# Substitutions in a minibinder against a bacterial four-helix bundle protein

The target was a bacterial four-helix bundle protein, or possibly one domain of it.

Target sequence: MSDSIIGKKSFEFAIEIVNFYKKFSPEKKEFILSKQVLRSGTSVGANVREALNAQSRMDFIHKLSISQKECDETIYWLELLFATDYISKEEFDNLKNPAVEILKMIRSIIITTKNKNS

Its site brought together three stretches of the chain: Ser4 to Ile6, residues between Val48 and Leu64, and much of the segment from Leu103 to Lys116.

The binder was a 71-residue minibinder. All statements about binding here rest on scoring predicted interfaces, so structures and outcomes alike were computed, not measured. Each round made substitutions in the running best binder, initially the starting design.

Starting sequence: QLIDNMDDPESVDILRHAFDLGAKWFDEENYKSTLKAIKDNTKDPETRKEHIKVLKKAWKKIKKAKAEAAQ

Folding the sequences together gives this model.
Amino acid sequence: MSDSIIGKKSFEFAIEIVNFYKKFSPEKKEFILSKQVLRSGTSVGANVREALNAQSRMDFIHKLSISQKECDETIYWLELLFATDYISKEEFDNLKNPAVEILKMIRSIIITTKNKNS
Amino acid sequence: QLIDNMDDPESVDILRHAFDLGAKWFDEENYKSTLKAIKDNTKDPETRKEHIKVLKKAWKKIKKAKAEAAQ
């Protein structure tokens, strides 16, 4: 069993987001929406990493909930870039598909580790 | 929620990965509630059987790991 599959996947996603930003922002001369993608997209993995170091169940769930929100936000910015023709469908799918996979995994972890009162 | 829509074949793989990160915080109460949720919310018998198999296998490994850590 690896140390953390979602930790690895979310870090790989952060790398893809950084590489996207490095190419996209100067090529399109677009520096506001792309920075939003960069911030939220890299925060997904950062908050997964913090959950790995959680000292309580409440802290663990809290950090994953932040990661979930950042992942939802990243998908929103990608959808906006696609809707405004800044990125192609291929570029959009290449980033959205792993984001959705990570989002589903985070949600599943939160649901299965909550107490019976959820 | 993901548990409430458990007839989707993708949900088995997602559930399997959930225990990768959350194992430290997954206790017997979580096991019982997850098992009940699978039984209540998975209509397809084949899919339900697979979900239960994944859950029981994961729980067995989690219990063993916790017992070894407590020695």

## Round 1: glutamine 1 to isoleucine, asparagine 30 to glutamate

Binder Gln1 lay in the opening loop and Asn30 in helix 2. Their contacts were unknown, since the starting design could not be placed reliably on the target. With these substitutions, predicted binding came out weaker than for the start. The variant could not be placed either, so contacts offered no explanation.

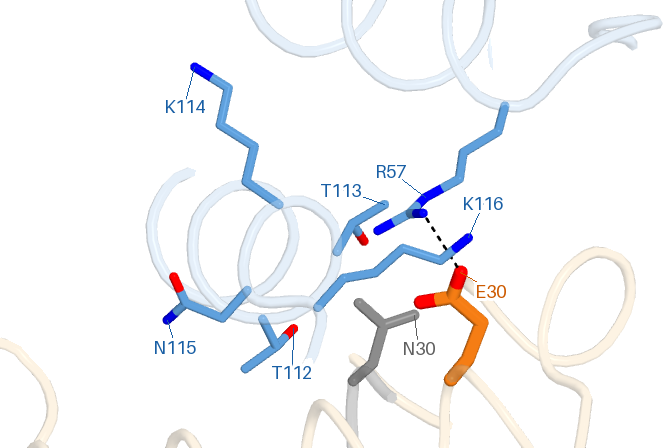
Asparagine 30 to glutamate, with the old side chain gray, the new one orange, and target residues including Arg57 and Thr112 blue. Here and below, any dashes link polar atoms that lie close in one sampled model; the text counts only contacts that most of the models share.

## Round 2: isoleucine 3 to proline, phenylalanine 19 to leucine

Binder Ile3, in the opening loop, and Phe19, in helix 1, likewise had no assignable contacts. What the pair produced was tighter predicted binding, and both were carried forward. Pro3 made no lasting contact, while Leu19 grazed target Thr112. The smaller leucine may have fitted more easily, but neither substitution was tested alone.

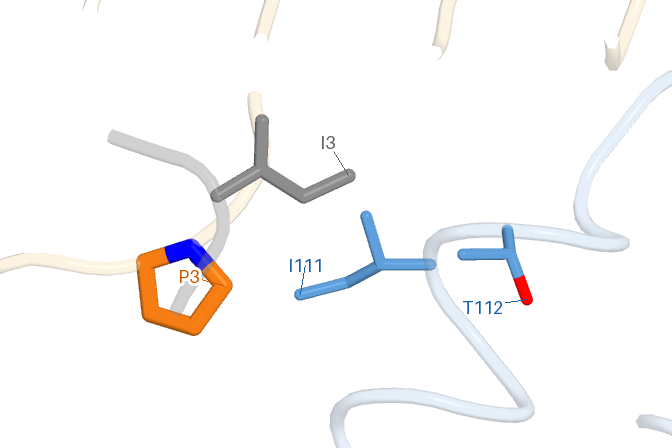
Isoleucine 3 to proline, with target Ile111 and Thr112.

## Round 3: alanine 37 to isoleucine

Binder Ala37, in helix 2, had no consistent target contact. Taken on its own, isoleucine appeared to favor binding in the prediction, and it joined the running best. Ile37 packed against target Ile111, and binder Asp4 gained a salt bridge to target Arg107. The larger hydrocarbon side chain probably reached a nonpolar surface that alanine could not.

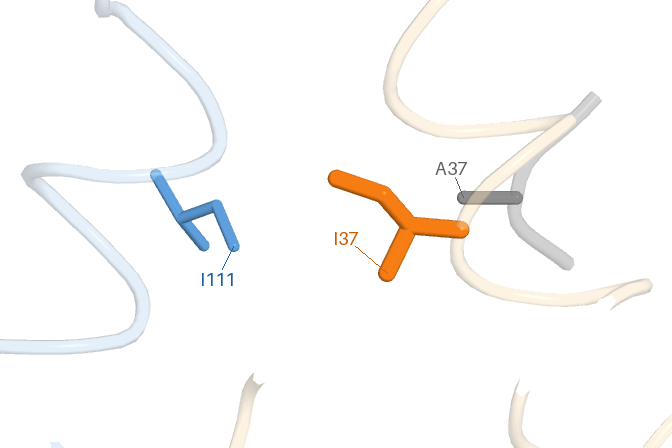
Alanine 37 to isoleucine, with target Ile111.

## Round 4: aspartate 8 to tryptophan, asparagine 30 to histidine

Binder Asp8, in a loop, had no regular target partner. Asn30 hydrogen-bonded to target Arg57 and the backbone of Thr112 and Lys114, and rested against Thr112 and Thr113. Given these substitutions, the variant was expected to fall far short of the running best in binding. No reliable placement emerged. Histidine's ring may have disrupted asparagine's hydrogen bonds, though tryptophan could also have contributed.

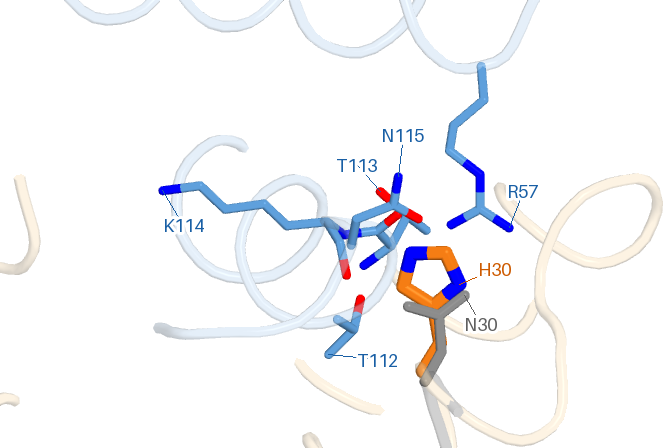
Asparagine 30 to histidine, overlaid on the earlier pose, with target Arg57 and Thr112 to Asn115.

## Round 5: leucine 19 to tyrosine, asparagine 30 to glutamate

Binder Leu19 by now leaned on target Thr112, which Asn30 also contacted. It seemed from the prediction that this pair, placed in the running best, was highly unfavorable to binding. The variant's position was uncertain. Charged glutamate cannot donate hydrogen bonds as asparagine does, and tyrosine may have crowded the threonine.

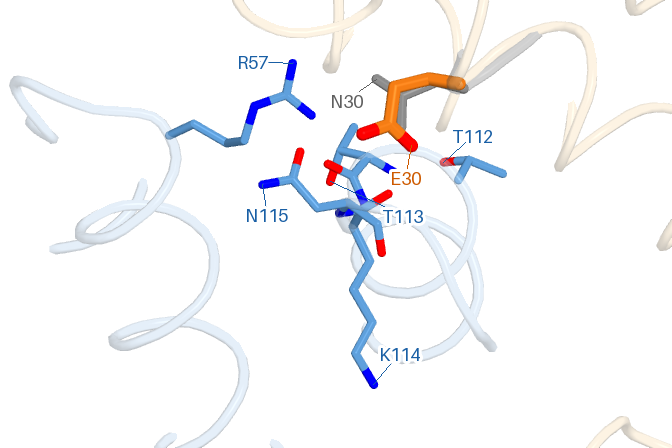
Asparagine 30 to glutamate, overlaid on the earlier pose, with target Arg57 and Thr112 to Asn115.

## Round 6: glutamine 1 to aspartate, asparagine 30 to arginine

Binder Gln1 only brushed target Ile111, whereas Asn30 linked target Arg57 to the backbone around Thr112. With these substitutions, computed binding came out much weaker than for the running best. No dependable complex resulted. A long, positive arginine plausibly suited neither the space nor the like charge of Arg57, although its effect was not isolated.

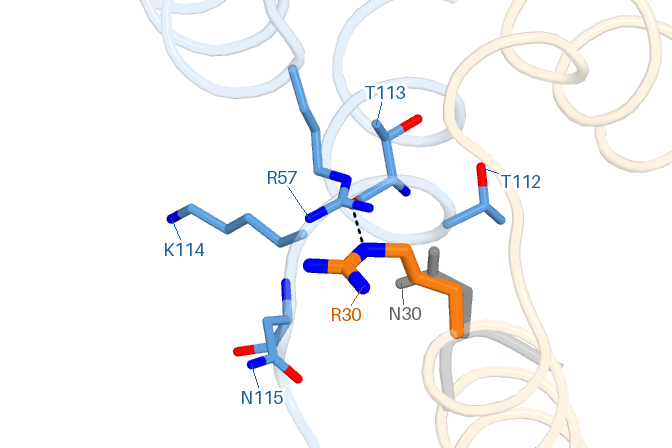
Asparagine 30 to arginine, with target Arg57 and Thr112 to Asn115.

## Round 7: leucine 19 to glutamine

Binder Leu19 sat against target Thr112. What glutamine produced there was far weaker predicted binding, and the binder could no longer be placed with confidence. Glutamine is roughly leucine's size but ends in a polar amide, so this lone substitution suggested that the position needed a nonpolar side chain.

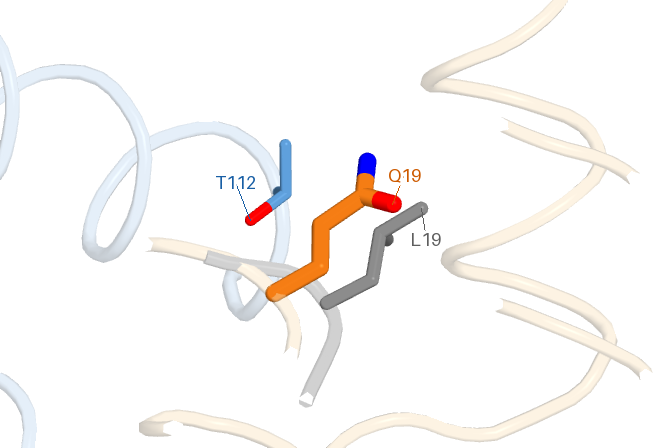
Leucine 19 to glutamine, with target Thr112.

## Round 8: aspartate 8 to threonine, aspartate 27 to leucine

Binder Asp8 had no stable target contact, while Asp27, in the loop between helices 1 and 2, formed a salt bridge with target Arg57. Taken together, the substitutions appeared to strongly disfavor modelled binding. The variant had no trustworthy placement. Leucine cannot pair with arginine's charge, a likely cost, though threonine's share was unknown.

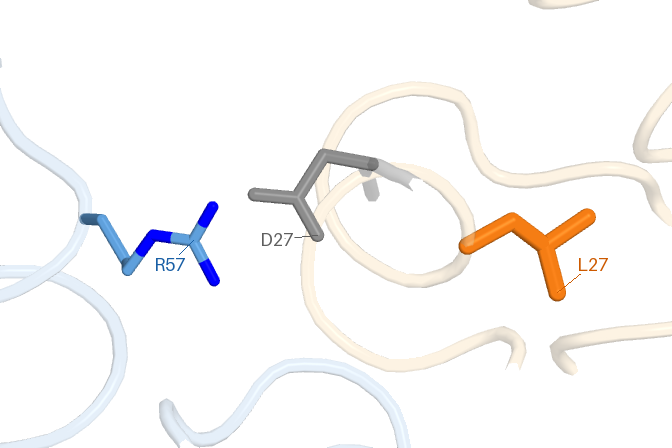
Aspartate 27 to leucine, overlaid on the earlier pose, with target Arg57.

## Round 9: glutamine 1 to tyrosine, isoleucine 37 to methionine

Binder Gln1 grazed target Ile111, and Ile37 packed against it. Given these substitutions, the variant was expected to fall short of the running best in binding. Tyr1 lay against target Lys104 and hydrogen-bonded to it, and Met37 still met Ile111, but binder Asp4 lost its bridge to target Arg107. Flexible methionine may have packed less favorably than branched isoleucine.

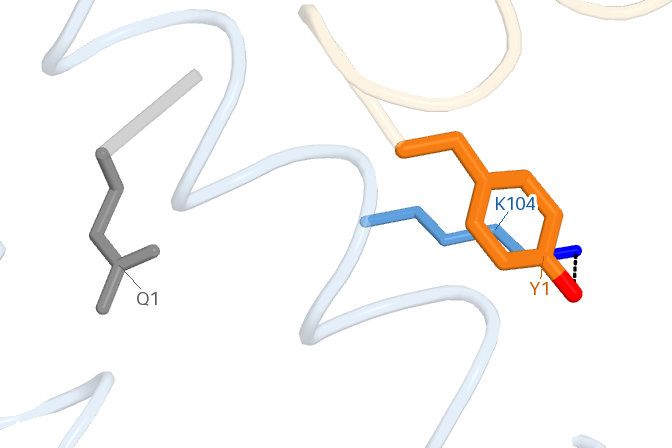
Glutamine 1 to tyrosine, with target Lys104 and the old binder overlaid on the new pose.

## Round 10: glutamine 1 to tyrosine, asparagine 30 to glutamine

Binder Gln1 lightly touched target Ile111, and Asn30 bonded to target Arg57, Thr112 and Lys114. It seemed that this pair, placed in the running best, was unfavorable to predicted binding. Tyr1 contacted target Lys104 and hydrogen-bonded to Arg107. Gln30 kept most of asparagine's contacts and added a bond to target Asn115, but lost the one to the Thr112 backbone. Its extra methylene perhaps carried the amide too far.

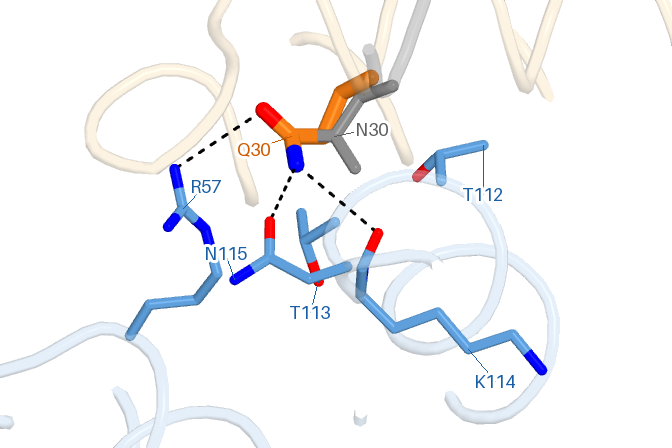
Asparagine 30 to glutamine, with target Arg57 and Thr112 to Asn115.

## Round 11: leucine 21 to phenylalanine, threonine 34 to isoleucine

Binder Leu21, in helix 1, packed against target Ser4, Ile6 and Ile109, while Thr34, in helix 2, skimmed target Thr112. With these substitutions, predicted binding came out much stronger than for the running best, and both were kept.

Phe21 retained leucine's partners and also reached target Val48, Leu52, Phe60 and Leu64. Ile34 settled against target Ile111 and Thr112. Binder Glu29 gained contacts with target Asn115 and Lys116, while binder Asp4 lost its salt bridge. The aromatic ring probably filled a hydrophobic pocket more completely, though isoleucine may also have helped.

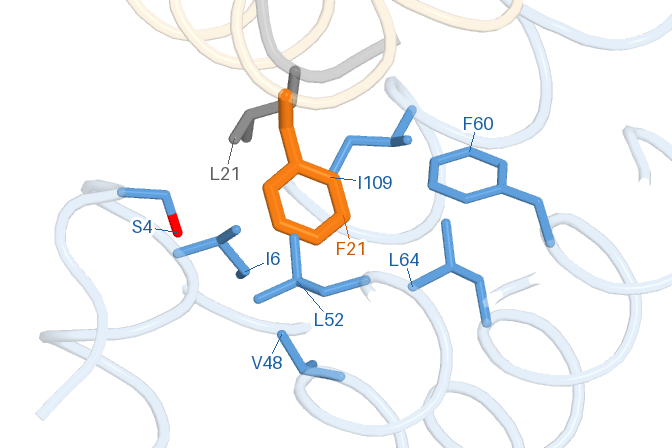
Leucine 21 to phenylalanine, with target Ser4, Ile6, Val48, Leu52, Phe60, Leu64 and Ile109.

## Round 12: glutamate 29 to serine

Binder Glu29, in helix 2, rested on target Asn115 and hydrogen-bonded to the Lys116 backbone. What serine produced was essentially unaltered predicted binding, and it was not adopted. Ser29 just reached Lys116, and the backbone of binder Leu2 gained a hydrogen bond to target Ser108. Glutamate's contacts were apparently either minor or compensated for.

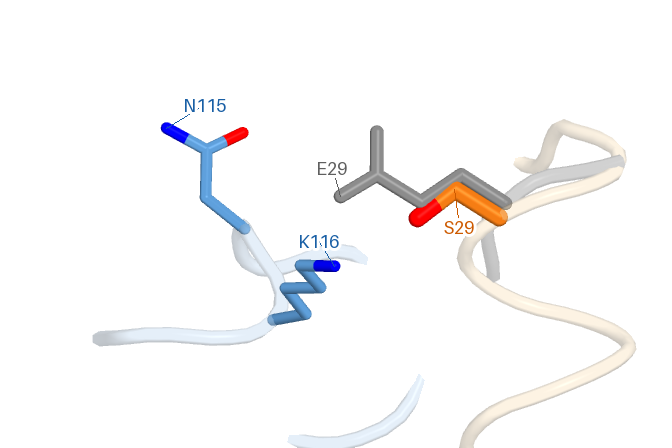
Glutamate 29 to serine, with target Asn115 and Lys116.

## Round 13: glutamate 10 to tyrosine, isoleucine 14 to threonine

In binder helix 1, Glu10 formed a salt bridge with target Lys104, and Ile14 packed against the same lysine. Taken together, the substitutions appeared to strongly disfavor computed binding.

Tyr10 instead met target Ser108 and hydrogen-bonded to Thr112, while Thr14 only skimmed target Lys104, Met105 and Ser108. Among other changes, binder His17 gained contact with target Ile6, and binder Phe21 lost target Val48. This suggested that the helix had shifted into a poorer fit.

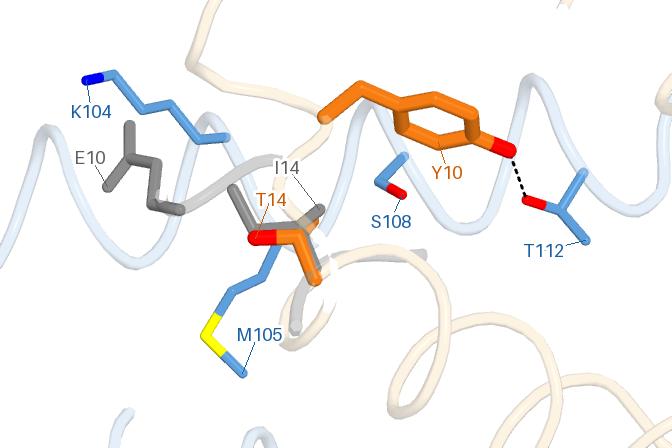
Glutamate 10 to tyrosine and isoleucine 14 to threonine, with target Lys104, Met105, Ser108 and Thr112 and the old binder overlaid on the new pose.

## Round 14: histidine 17 to tyrosine, asparagine 30 to serine

Binder His17, in helix 1, lay against target Ile5, and Asn30 still bonded to target Arg57, Thr112 and Lys114. Given these substitutions, the variant was expected to bind less well than the running best. Tyr17 kept Ile5 and added target Met105, but Ser30 bonded only to target Asn115. Serine was probably too short to sustain asparagine's network.

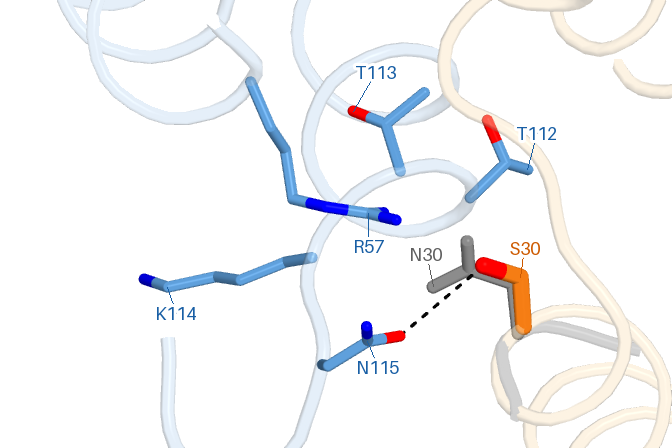
Asparagine 30 to serine, with target Arg57 and Thr112 to Asn115.

## Round 15: phenylalanine 21 to threonine, tryptophan 25 to isoleucine

Binder Phe21 occupied the hydrophobic pocket. Trp25, a helical turn away, covered target Ala54 to Arg57, Phe60 and Thr113, its backbone hydrogen-bonding to Arg57. It seemed that this pair was very unfavorable to modelled binding. No credible placement remained, presumably because the smaller, branched side chains could not replace the rings' broad packing.

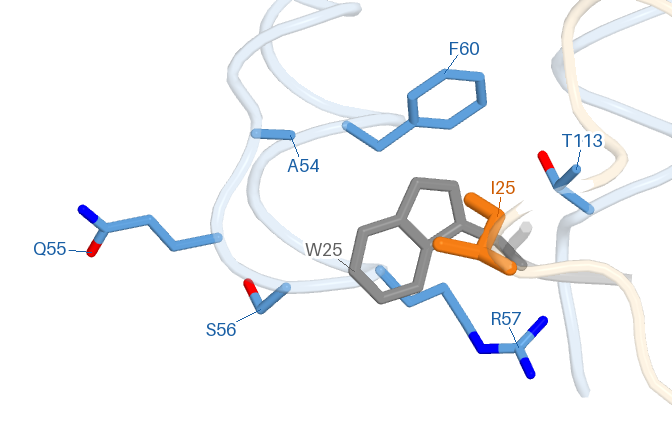
Tryptophan 25 to isoleucine, overlaid on the earlier pose, with target Ala54 to Arg57, Phe60 and Thr113.

## Round 16: glutamine 1 to tryptophan, aspartate 27 to glutamine

Binder Gln1 now rested on target Lys104, and Asp27 paired with target Arg57. With these substitutions, predicted binding came out far weaker than for the running best. Trp1 kept the lysine contact, but Gln27 scarcely reached Arg57. Nearby, binder Trp25 lost target Thr113, and binder Glu29 lost target Asn115. As in round 8, removing the negative charge was a plausible cause, again not isolated.

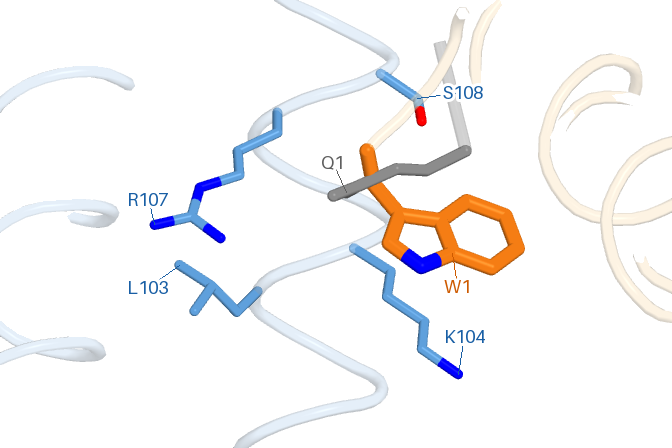
Glutamine 1 to tryptophan, with target Leu103, Lys104, Arg107 and Ser108.

## Round 17: glutamate 10 to lysine, isoleucine 34 to threonine

Binder Glu10 bridged to target Lys104, and Ile34 lay against target Ile111 and Thr112. What the pair produced was roughly unaltered predicted binding, so the running best stayed.

Lys10 had no persistent contact and Thr34 merely brushed Thr112, while among other shifts binder Asp4 regained its bridge to target Arg107. That may have offset the losses. Tolerance of threonine also hinted that Phe21 supplied most of round 11's gain.

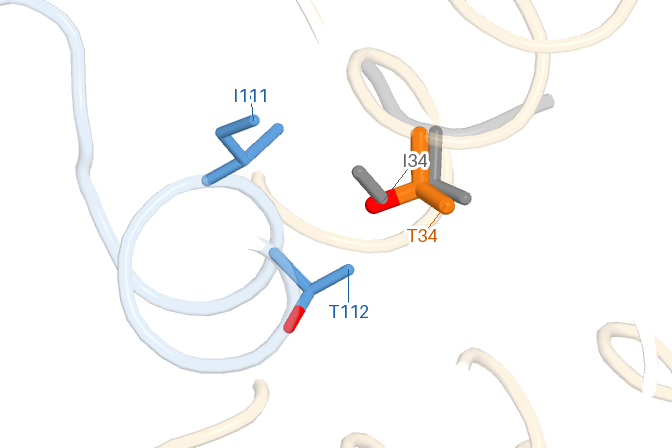
Isoleucine 34 to threonine, with target Ile111 and Thr112.

## Round 18: leucine 2 to phenylalanine, isoleucine 34 to lysine

Binder Leu2, in the opening loop, packed against target Ile111, and Ile34 against Ile111 and Thr112. Taken together, the substitutions appeared to greatly disfavor predicted binding. Both new side chains made only glancing contacts, and binder Asn30 lost its bond to the target's Thr112 backbone. Since threonine had been tolerated, lysine's length and charge, or phenylalanine's bulk, seemed likelier causes than losing isoleucine.

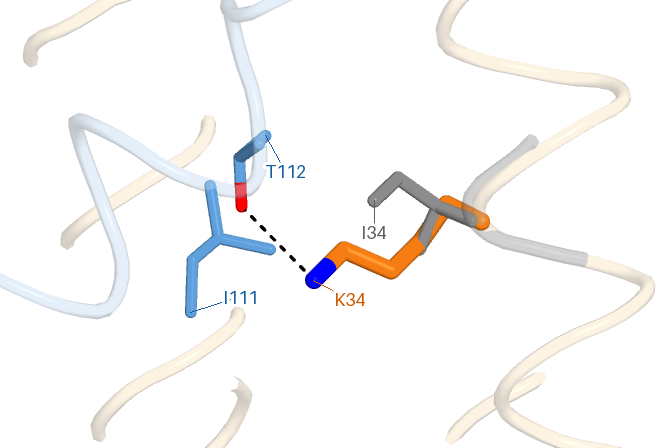
Isoleucine 34 to lysine, with target Ile111 and Thr112.

## Round 19: histidine 17 to phenylalanine, phenylalanine 26 to glutamate

Binder His17 touched target Ile5, and Phe26, in the loop after helix 1, leaned on target Thr112. Given these substitutions, the variant was expected to fall far below the running best in binding. Its placement was unreliable. Glutamate may have put a charge where nonpolar packing was needed, although losing histidine's polar ring could also have mattered.

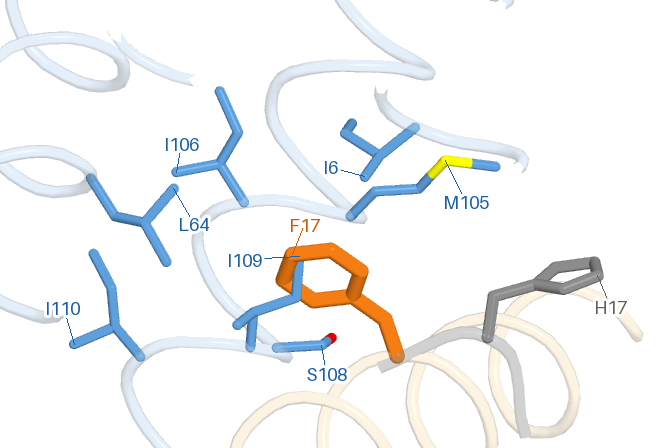
Histidine 17 to phenylalanine, overlaid on the earlier pose, with target residues including Ile6, Met105 and Ile109.

## The overall best design

The round 11 variant ranked highest, with a confidently modelled interface and far stronger predicted binding than the start. It carried isoleucine 3 to proline, phenylalanine 19 to leucine, leucine 21 to phenylalanine, threonine 34 to isoleucine and alanine 37 to isoleucine.

Final sequence: QLPDNMDDPESVDILRHALDFGAKWFDEENYKSILKIIKDNTKDPETRKEHIKVLKKAWKKIKKAKAEAAQ

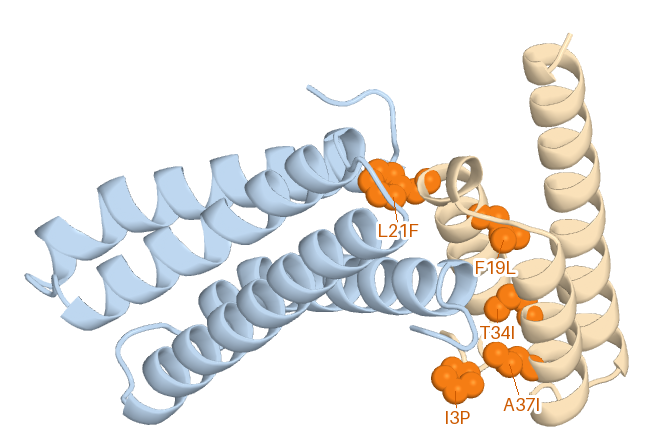
The final complex, with the target pale blue, the binder pale orange and side chains that differ from the start as orange spheres.

## What this target wants from a binder

The predictions favored aromatic packing from binder helix 1: phenylalanine at 21, in the pocket lined by target Ile6, Val48, Leu52, Phe60, Leu64 and Ile109, and tryptophan at 25, across target Ala54 to Arg57. Beside these, they favored aspartate at 27 to pair with target Arg57, and asparagine at 30 to link that arginine to the target backbone. Every variant replacing Asn30 fared worse, although each carried a second substitution.

Around target Ile111 and Thr112, they favored nonpolar binder residues: Leu2, Leu19, Phe26 and Ile34, with threonine apparently acceptable at 34. Ile37 helped when introduced, though it was not among the final contacts. Binder Glu29 could give way to serine, and the Glu10 salt bridge looked dispensable.

The clearest thing to avoid was polar glutamine at 19. Paired substitutions also argued against shrinking the rings at 21 and 25, neutralizing 27, placing charge at 26 or 34, and combining tyrosine at 10 with threonine at 14. Extra contacts from tyrosine at 1 or 17 did not rescue predicted binding when Asn30 was replaced.